Nanobody variants against tRNA-specific adenosine deaminase

The target is tRNA-specific adenosine deaminase from Pseudomonadota.

Target sequence: MARRMTVADDDLLLLRETIRIASEAREAGNHPFGALLASADGSVLLTSGNTYLEDRGTGHAELNVARAAARAYEPEFLATCTLYTSVEPCSMCAGSVYWAGIGRLVYGMPEARLGELTGSNPENLTMSLPCRQVLAAGQRQVKVEGPFPELEDEIAEAHKGFW

Starting nanobody, numbered sequentially along the chain: AVQLQASGGGFVQPGGSLRLSCAASGFTSLIYEMGWFRQAPGKEREFVSAISTVLGRTYYADSVKGRFTISRDNSKNTVYLQMNSLRAEDTATYYCAASRGGDIFAQSSLYWGQGTQVTVSS

The predicted pose of the binder on its target:
Amino acid sequence: MARRMTVADDDLLLLRETIRIASEAREAGNHPFGALLASADGSVLLTSGNTYLEDRGTGHAELNVARAAARAYEPEFLATCTLYTSVEPCSMCAGSVYWAGIGRLVYGMPEARLGELTGSNPENLTMSLPCRQVLAAGQRQVKVEGPFPELEDEIAEAHKGFW
Amino acid sequence: AVQLQASGGGFVQPGGSLRLSCAASGFTSLIYEMGWFRQAPGKEREFVSAISTVLGRTYYADSVKGRFTISRDNSKNTVYLQMNSLRAEDTATYYCAASRGGDIFAQSSLYWGQGTQVTVSS
Repeated sequence: MARRMTVADDDLLLLRETIRIASEAREAGNHPFGALLASADGSVLLTSGNTYLEDRGTGHAELNVARAAARAYEPEFLATCTLYTSVEPCSMCAGSVYWAGIGRLVYGMPEARLGELTGSNPENLTMSLPCRQVLAAGQRQVKVEGPFPELEDEIAEAHKGFW
Repeated sequence: AVQLQASGGGFVQPGGSLRLSCAASGFTSLIYEMGWFRQAPGKEREFVSAISTVLGRTYYADSVKGRFTISRDNSKNTVYLQMNSLRAEDTATYYCAASRGGDIFAQSSLYWGQGTQVTVSS
């Protein structure tokens, strides 16, 4: 029996890459968030961290990737792609994934845990609207995977001492 | 400054083997894909092989499947192309390429090495 390469194994590796991107964003003085777009075969097509210093409140990693994806690729191709992000996207970013035509979203740490880390920091007053609710309201289906509990502590480490 | 240093080309008889190396330096961010293209005189540059960094996936042009093997050194930014069962039509300048994101087939966004000559002749 030929062993299939499992989607879960690929997802874990690509989510870890978003953690590395988040750390780079923090090192540059931006918020510690990372995202990437991958093709169905797992090729990394686009990456971005948070760009708060340049773009302020809309400079989210997921939005940056989704906007670039919509410019670079046709919707039929994007429907086969996955956006990976370190933390559950807010409603703005979930909407950007939807409108870009990206077919699958994978996130590591839930927004609720992020809220515990950021508290009332004015640079990240989190919304409490799960990305699954946003995406379920659309006429097009977007597959969602997450959270990944085994990665939550690794993701949270990039936020330690930041907020 | 990004540099890709390719080596290992040479002259070989049909049926022979060569191993190309490409070492990357000067990168400040992760290289997501590295690979090889080739160009024979009077022909367009064509894809040969690539390997991805995060998943370790390998890709081959149909013309080289089963004869060429791409691999990488995890402790260094170095990729290798093992070329077996070489044929006259494999004669070309071989170029190493790297992508920091984006499709390796989108050649305008790649970093390029200077190339190394492979000549297969009786």

All structures and outcomes here are computed predictions, not experimental measurements.

1. Q: The starting nanobody is the first incumbent, or best design so far. Its V54, in CDR2, rests against target L13, L14 and E17. Does the V54F variant retain less predicted affinity? A: Yes, far less. No reliable binding arrangement emerges, perhaps because the ring is too bulky to fit against this target helix.

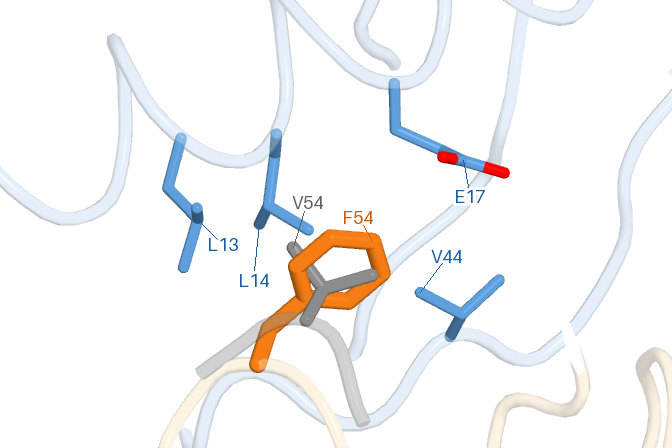
V54F with target L13, L14, E17 and V44, showing the old side chain in gray, the new one in orange and target residues in blue. Each close-up shows one of several predicted models, with close polar atoms joined by dashes; only those that persist from model to model count as bonds in the text.

2. Q: V54M replaces the same valine with a longer, flexible side chain. Is this variant likely to gain or lose affinity? A: Likely to lose a great deal. Its placement on the target is uncertain. Methionine is also hydrophobic, so shape probably matters here as well as greasiness.

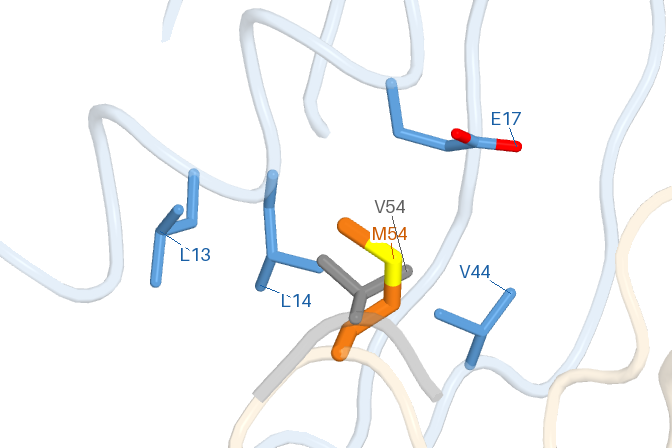
V54M with target L13, L14, E17 and V44.

3. Q: Binder Y32, in CDR1, hydrogen-bonds to target E17 and R20 and lies against E17, V44 and T47. Is Y32V predicted to bind more tightly than the incumbent? A: No, much less tightly. The model finds no dependable complex. Valine lacks both the ring and the hydroxyl, so it probably gives up packing and hydrogen bonding together.

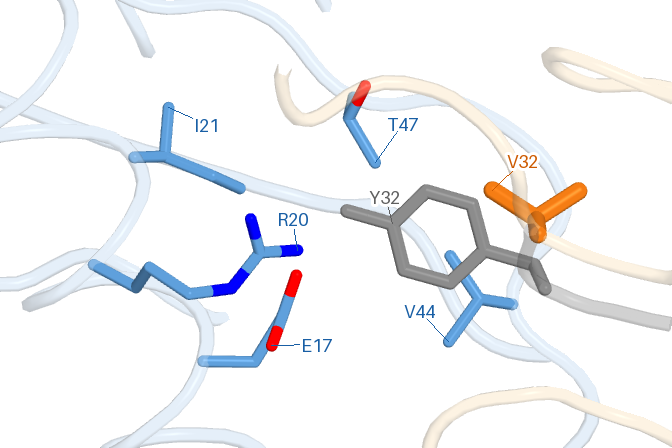
V32 in place of Y32, with target E17, R20, V44 and T47.

4. Q: Y32P puts proline in place of that tyrosine. Would you call it a gain or a loss for predicted binding? A: Seemingly a large loss. No trustworthy contacts can be read. Proline cannot supply the tyrosine's hydrogen bonds and may also distort the loop.

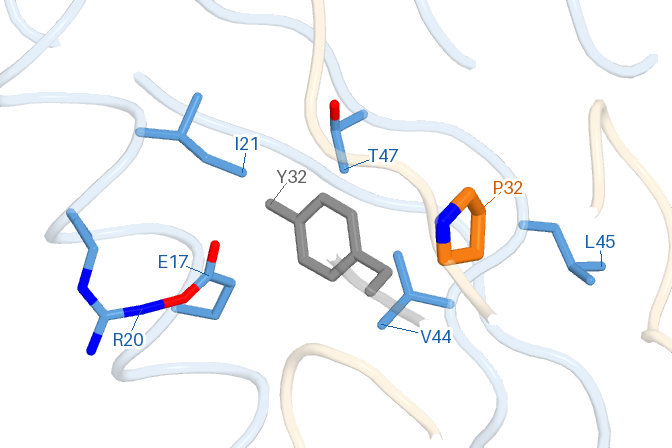
Y32P with target E17, R20, V44 and T47.

5. Q: Y32L offers leucine to the same patch around target E17 and V44. Which label fits its predicted effect: beneficial, detrimental or neutral? A: Strongly detrimental. The binder has no settled position, which suggests that hydrophobic bulk alone cannot replace tyrosine on this partly polar surface.

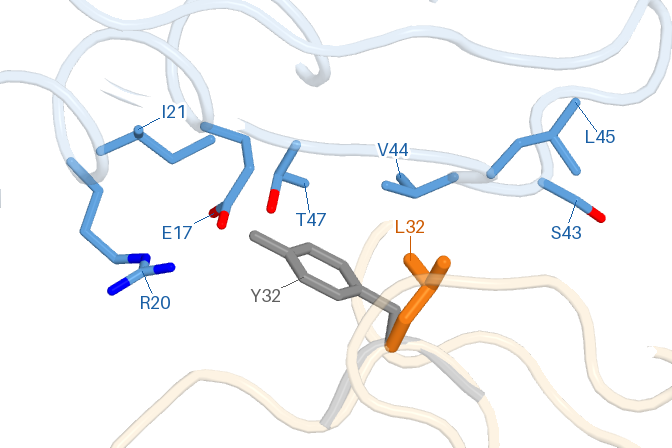
Y32L laid onto the incumbent's pose, with target E17, R20, V44 and T47.

6. Q: Binder G101, in CDR3, only grazes target V44 and L45. Does G101M retain less predicted affinity than the incumbent? A: Yes, it retains less. The bound geometry becomes uncertain. Such light contacts do not explain the loss, though a side chain here may disturb neighboring binder G102, which pairs with the target backbone.

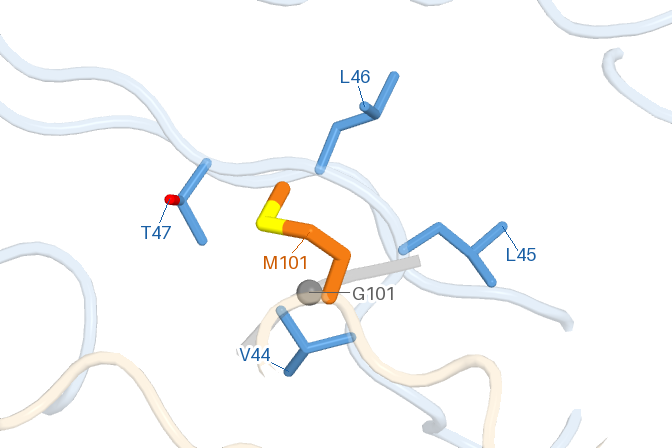
G101M with target V44, L45, L46 and T47.

7. Q: Binder R57, in CDR2, forms a salt bridge with target D10 and a hydrogen bond to the backbone of target D41. Is R57L likely to gain or lose affinity? A: Likely to lose heavily. No convincing interface is modelled, plausibly because leucine offers neither a charge nor a side-chain hydrogen-bond donor to this acidic patch.

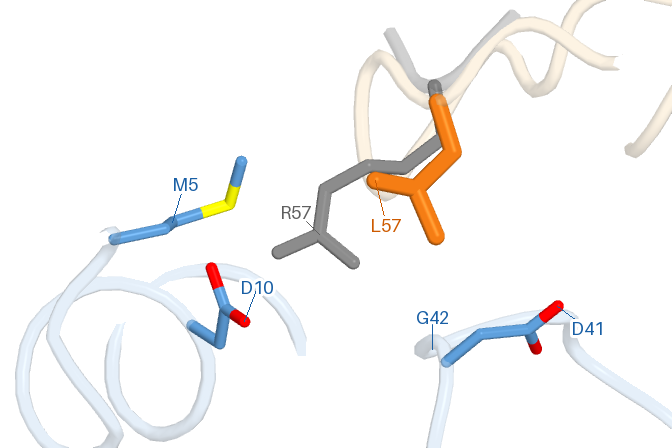
R57L laid onto the incumbent's pose, with target D10, D41 and G42.

8. Q: Y32W+G101T replaces the tyrosine bonded to target E17 and R20 and the glycine beside target V44 and L45. Is it expected to bind more tightly than the incumbent? A: No, far less tightly. Its contacts are unresolved. Tryptophan lacks the hydroxyl and threonine may strain the loop, but neither edit is tried alone, so the blame cannot be divided.

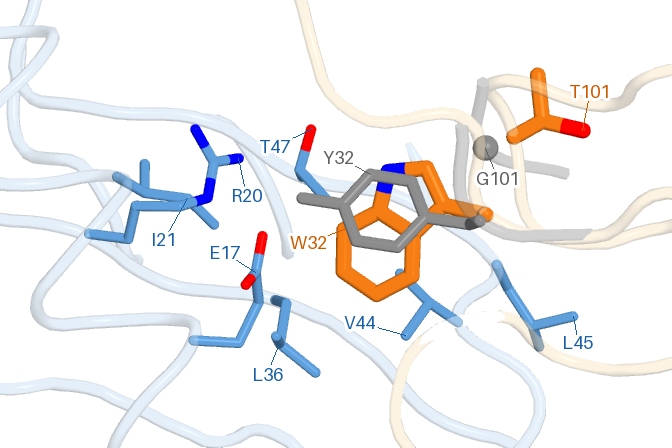
Y32W+G101T laid onto the incumbent's pose, with target E17, R20, V44 and L45.

9. Q: R57K puts lysine where arginine meets target D10 and D41. In your view, is that a gain or a loss for predicted binding? A: Seemingly a loss, though smaller than with leucine. The complex is again poorly defined. Positive charge probably helps, but lysine lacks the reach and the broad hydrogen-bonding group of arginine.

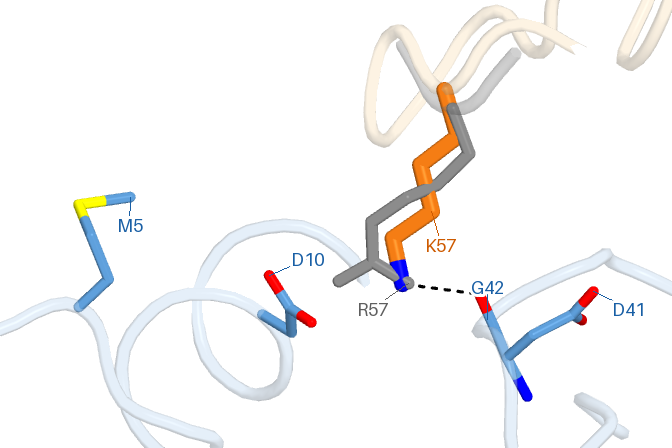
R57K with target D10, D41 and G42.

10. Q: Y32D places an acid where tyrosine bonds to target E17 and R20. Is the predicted effect beneficial, detrimental or neutral? A: Strongly detrimental. The nanobody cannot be placed with confidence. Aspartate is probably too short to reproduce the tyrosine's contacts, and target E17 may repel it.

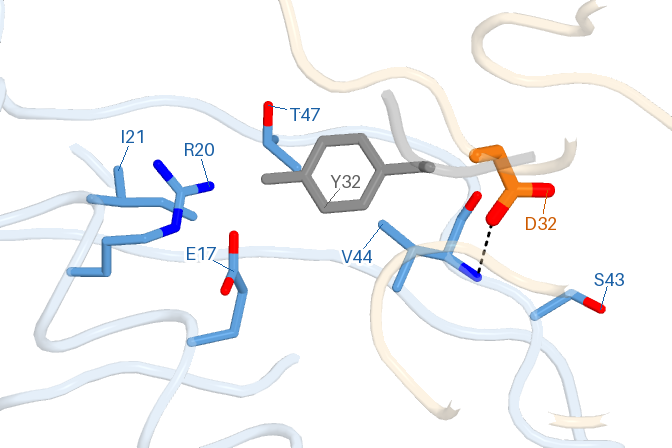
Y32D with target E17, R20, V44 and T47.

11. Q: R57N substitutes a neutral amide for the arginine contacting target D10 and D41. Does it retain less predicted affinity than the incumbent? A: Yes, far less. No clear binding mode appears. Together with leucine and lysine, this suggests that the position needs both length and positive charge.

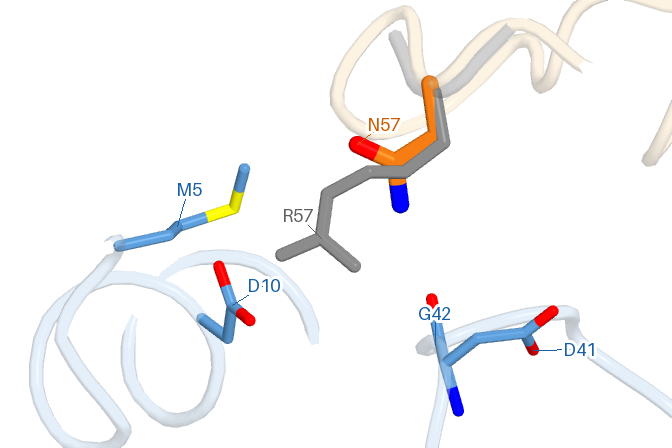
R57N laid onto the incumbent's pose, with target D10, D41 and G42.

12. Q: Binder L30, in CDR1, leans on target R20. Is L30R likely to gain or lose affinity? A: Likely to gain, and this variant becomes the incumbent. R30 lies against target E17 and R20 and forms a salt bridge with E17. That bridge apparently outweighs both the nearby like charge of R20 and the loss of a hydrogen bond from binder Y59 to target S43.

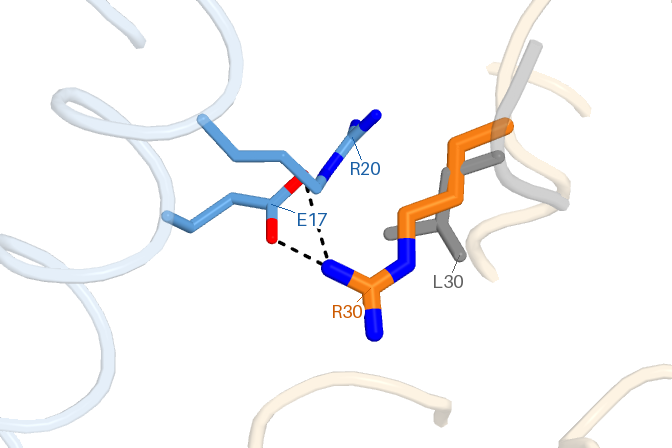
L30R with target E17 and R20.

13. Q: Y32V+V54L changes the tyrosine bonded to target E17 and R20 and the valine against target L13, L14 and E17. Is it predicted to bind more tightly than the new incumbent? A: No, much less tightly. There is no reliable interface to inspect. Y32V fares badly alone and could account for the loss, leaving the effect of V54L unknown.

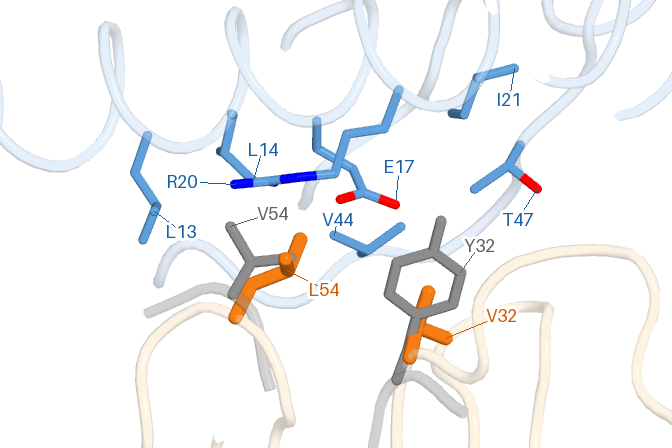
Y32V+V54L with target L13, L14, E17, R20 and V44.

14. Q: The backbone of binder G102, in CDR3, hydrogen-bonds to the backbone of target V44 and L45. Would you judge G102Y a gain or a loss for predicted binding? A: Seemingly a large loss. The model leaves the binder's position in doubt. Backbone pairing needs a close approach, which a ring may obstruct, and the loop may also need glycine's conformational freedom.

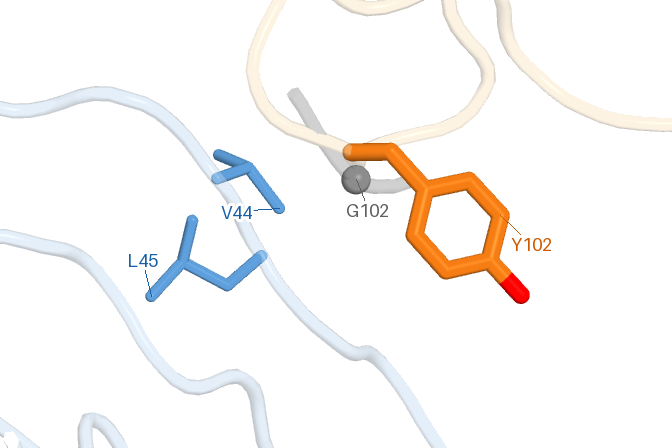
G102Y with target V44 and L45.

15. Q: V54I adds a carbon to the valine touching target L13, L14 and E17. Is its predicted effect beneficial, detrimental or neutral? A: About neutral, so the incumbent keeps valine. I54 touches the same residues. Unlike phenylalanine and methionine, isoleucine shares valine's branching next to the backbone, which probably preserves the fit.

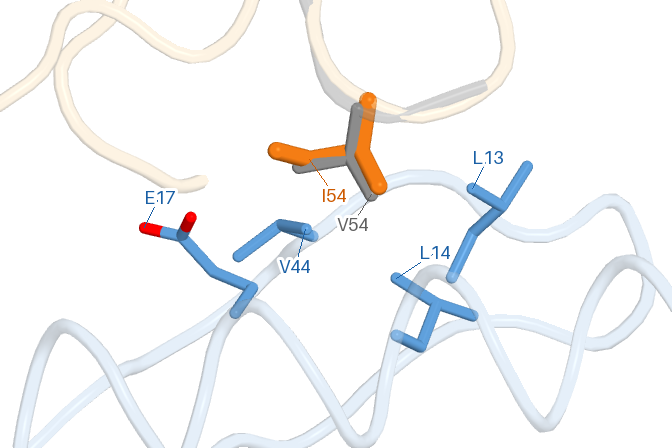
V54I with target L13, L14, E17 and V44.

16. Q: Binder F105, in CDR3, makes no consistent contact with the target. Does F105R retain less predicted affinity than the incumbent? A: No, it holds more, and the edit is carried forward with L30R. R105 forms a salt bridge with target D41, and binder Y59 gains a hydrogen bond to the D41 backbone. The benefit likely comes from engaging this acidic loop more fully.

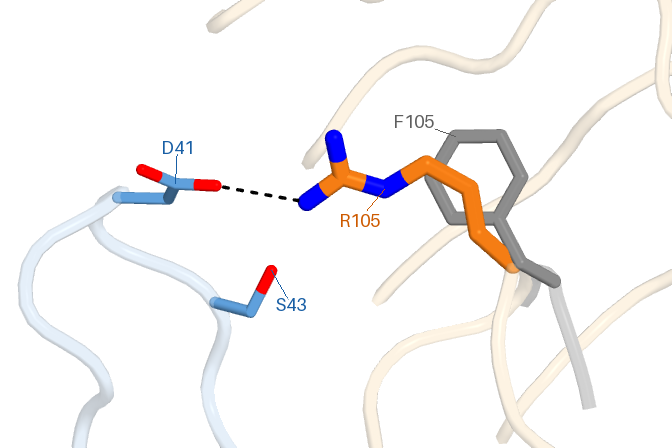
F105R with target D41 and S43.

17. Q: V54G+G102K removes the side chain facing target L13, L14 and E17 and adds one where the backbone pairs with target V44 and L45. Is it likely to gain or lose affinity? A: Likely to lose a great deal. No credible complex results. Lost packing, crowding at the paired backbones, or both could be responsible, since neither edit is isolated.

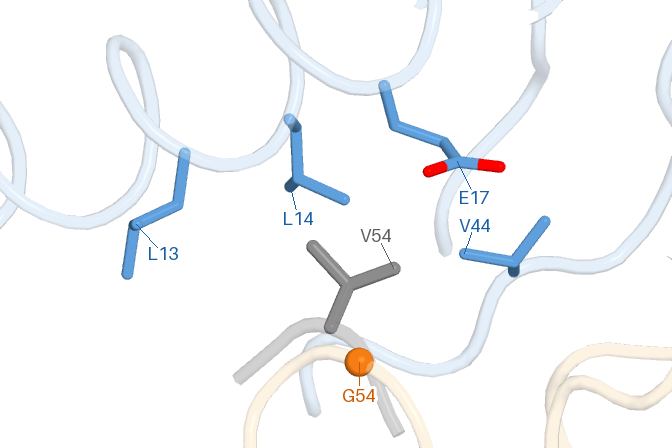
V54G laid onto the incumbent's pose, with target L13, L14, E17 and V44.

18. Q: Binder E33, in CDR1, hydrogen-bonds to target S43, while binder R100, in CDR3, has no lasting target contact. Is E33A+R100Q predicted to bind more tightly than the incumbent? A: Yes, more tightly, and both edits are kept. Neither A33 nor Q100 touches the target consistently, so the contacts do not explain the gain. Removing an acid near an acidic surface might help, but neither edit can be credited separately.

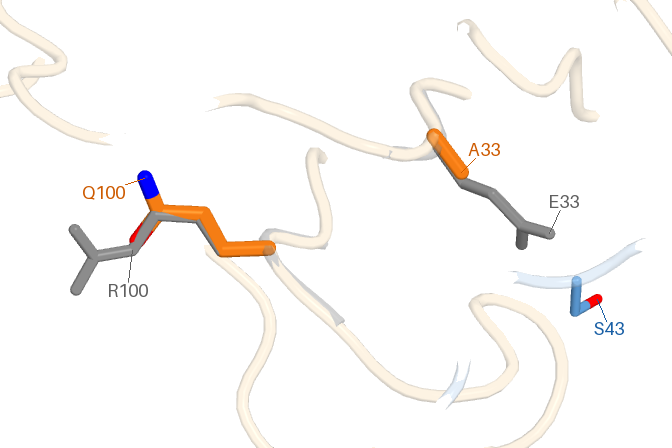
E33A+R100Q with target S43.

The best design overall is L30R+E33A+R100Q+F105R. It is predicted to bind far better than the starting nanobody, and its interface is modelled with confidence.

Final sequence: AVQLQASGGGFVQPGGSLRLSCAASGFTSRIYAMGWFRQAPGKEREFVSAISTVLGRTYYADSVKGRFTISRDNSKNTVYLQMNSLRAEDTATYYCAASQGGDIRAQSSLYWGQGTQVTVSS

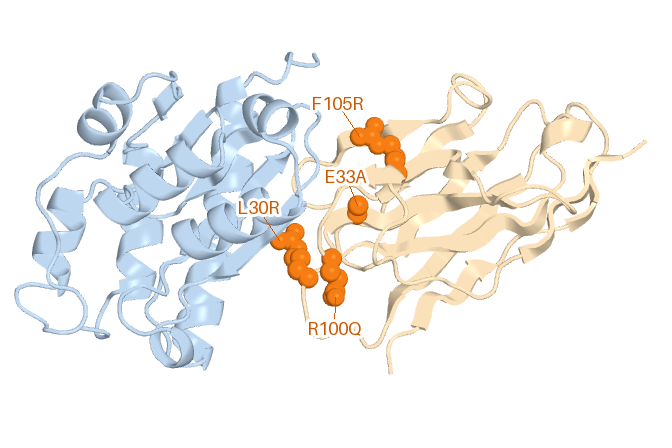
The whole final complex, with the target in pale blue, the binder in pale orange and the side chains that differ from the start as orange spheres.

Against this target, the predictions favor an interface carried by binder positions 32, 54, 57 and 102. Position 32 wants tyrosine, which combines packing with hydrogen bonds to target E17 and R20. Position 54 wants a compact, branched hydrophobe, valine or isoleucine, against target L13 and L14. Position 57 wants arginine to reach target D10 and the D41 backbone, and position 102 is best left as glycine for backbone pairing with target V44 and L45. Binder L55 and Y59 also make contacts, but no variant tests them.

Around this core, the predictions favor arginine at binder positions 30 and 105, paired with target E17 and D41 respectively, along with the combination of binder A33 and Q100. They disfavor every replacement tried for binder Y32 or R57, even lysine for the arginine, as well as phenylalanine or methionine at 54 and large side chains in place of G101 or G102.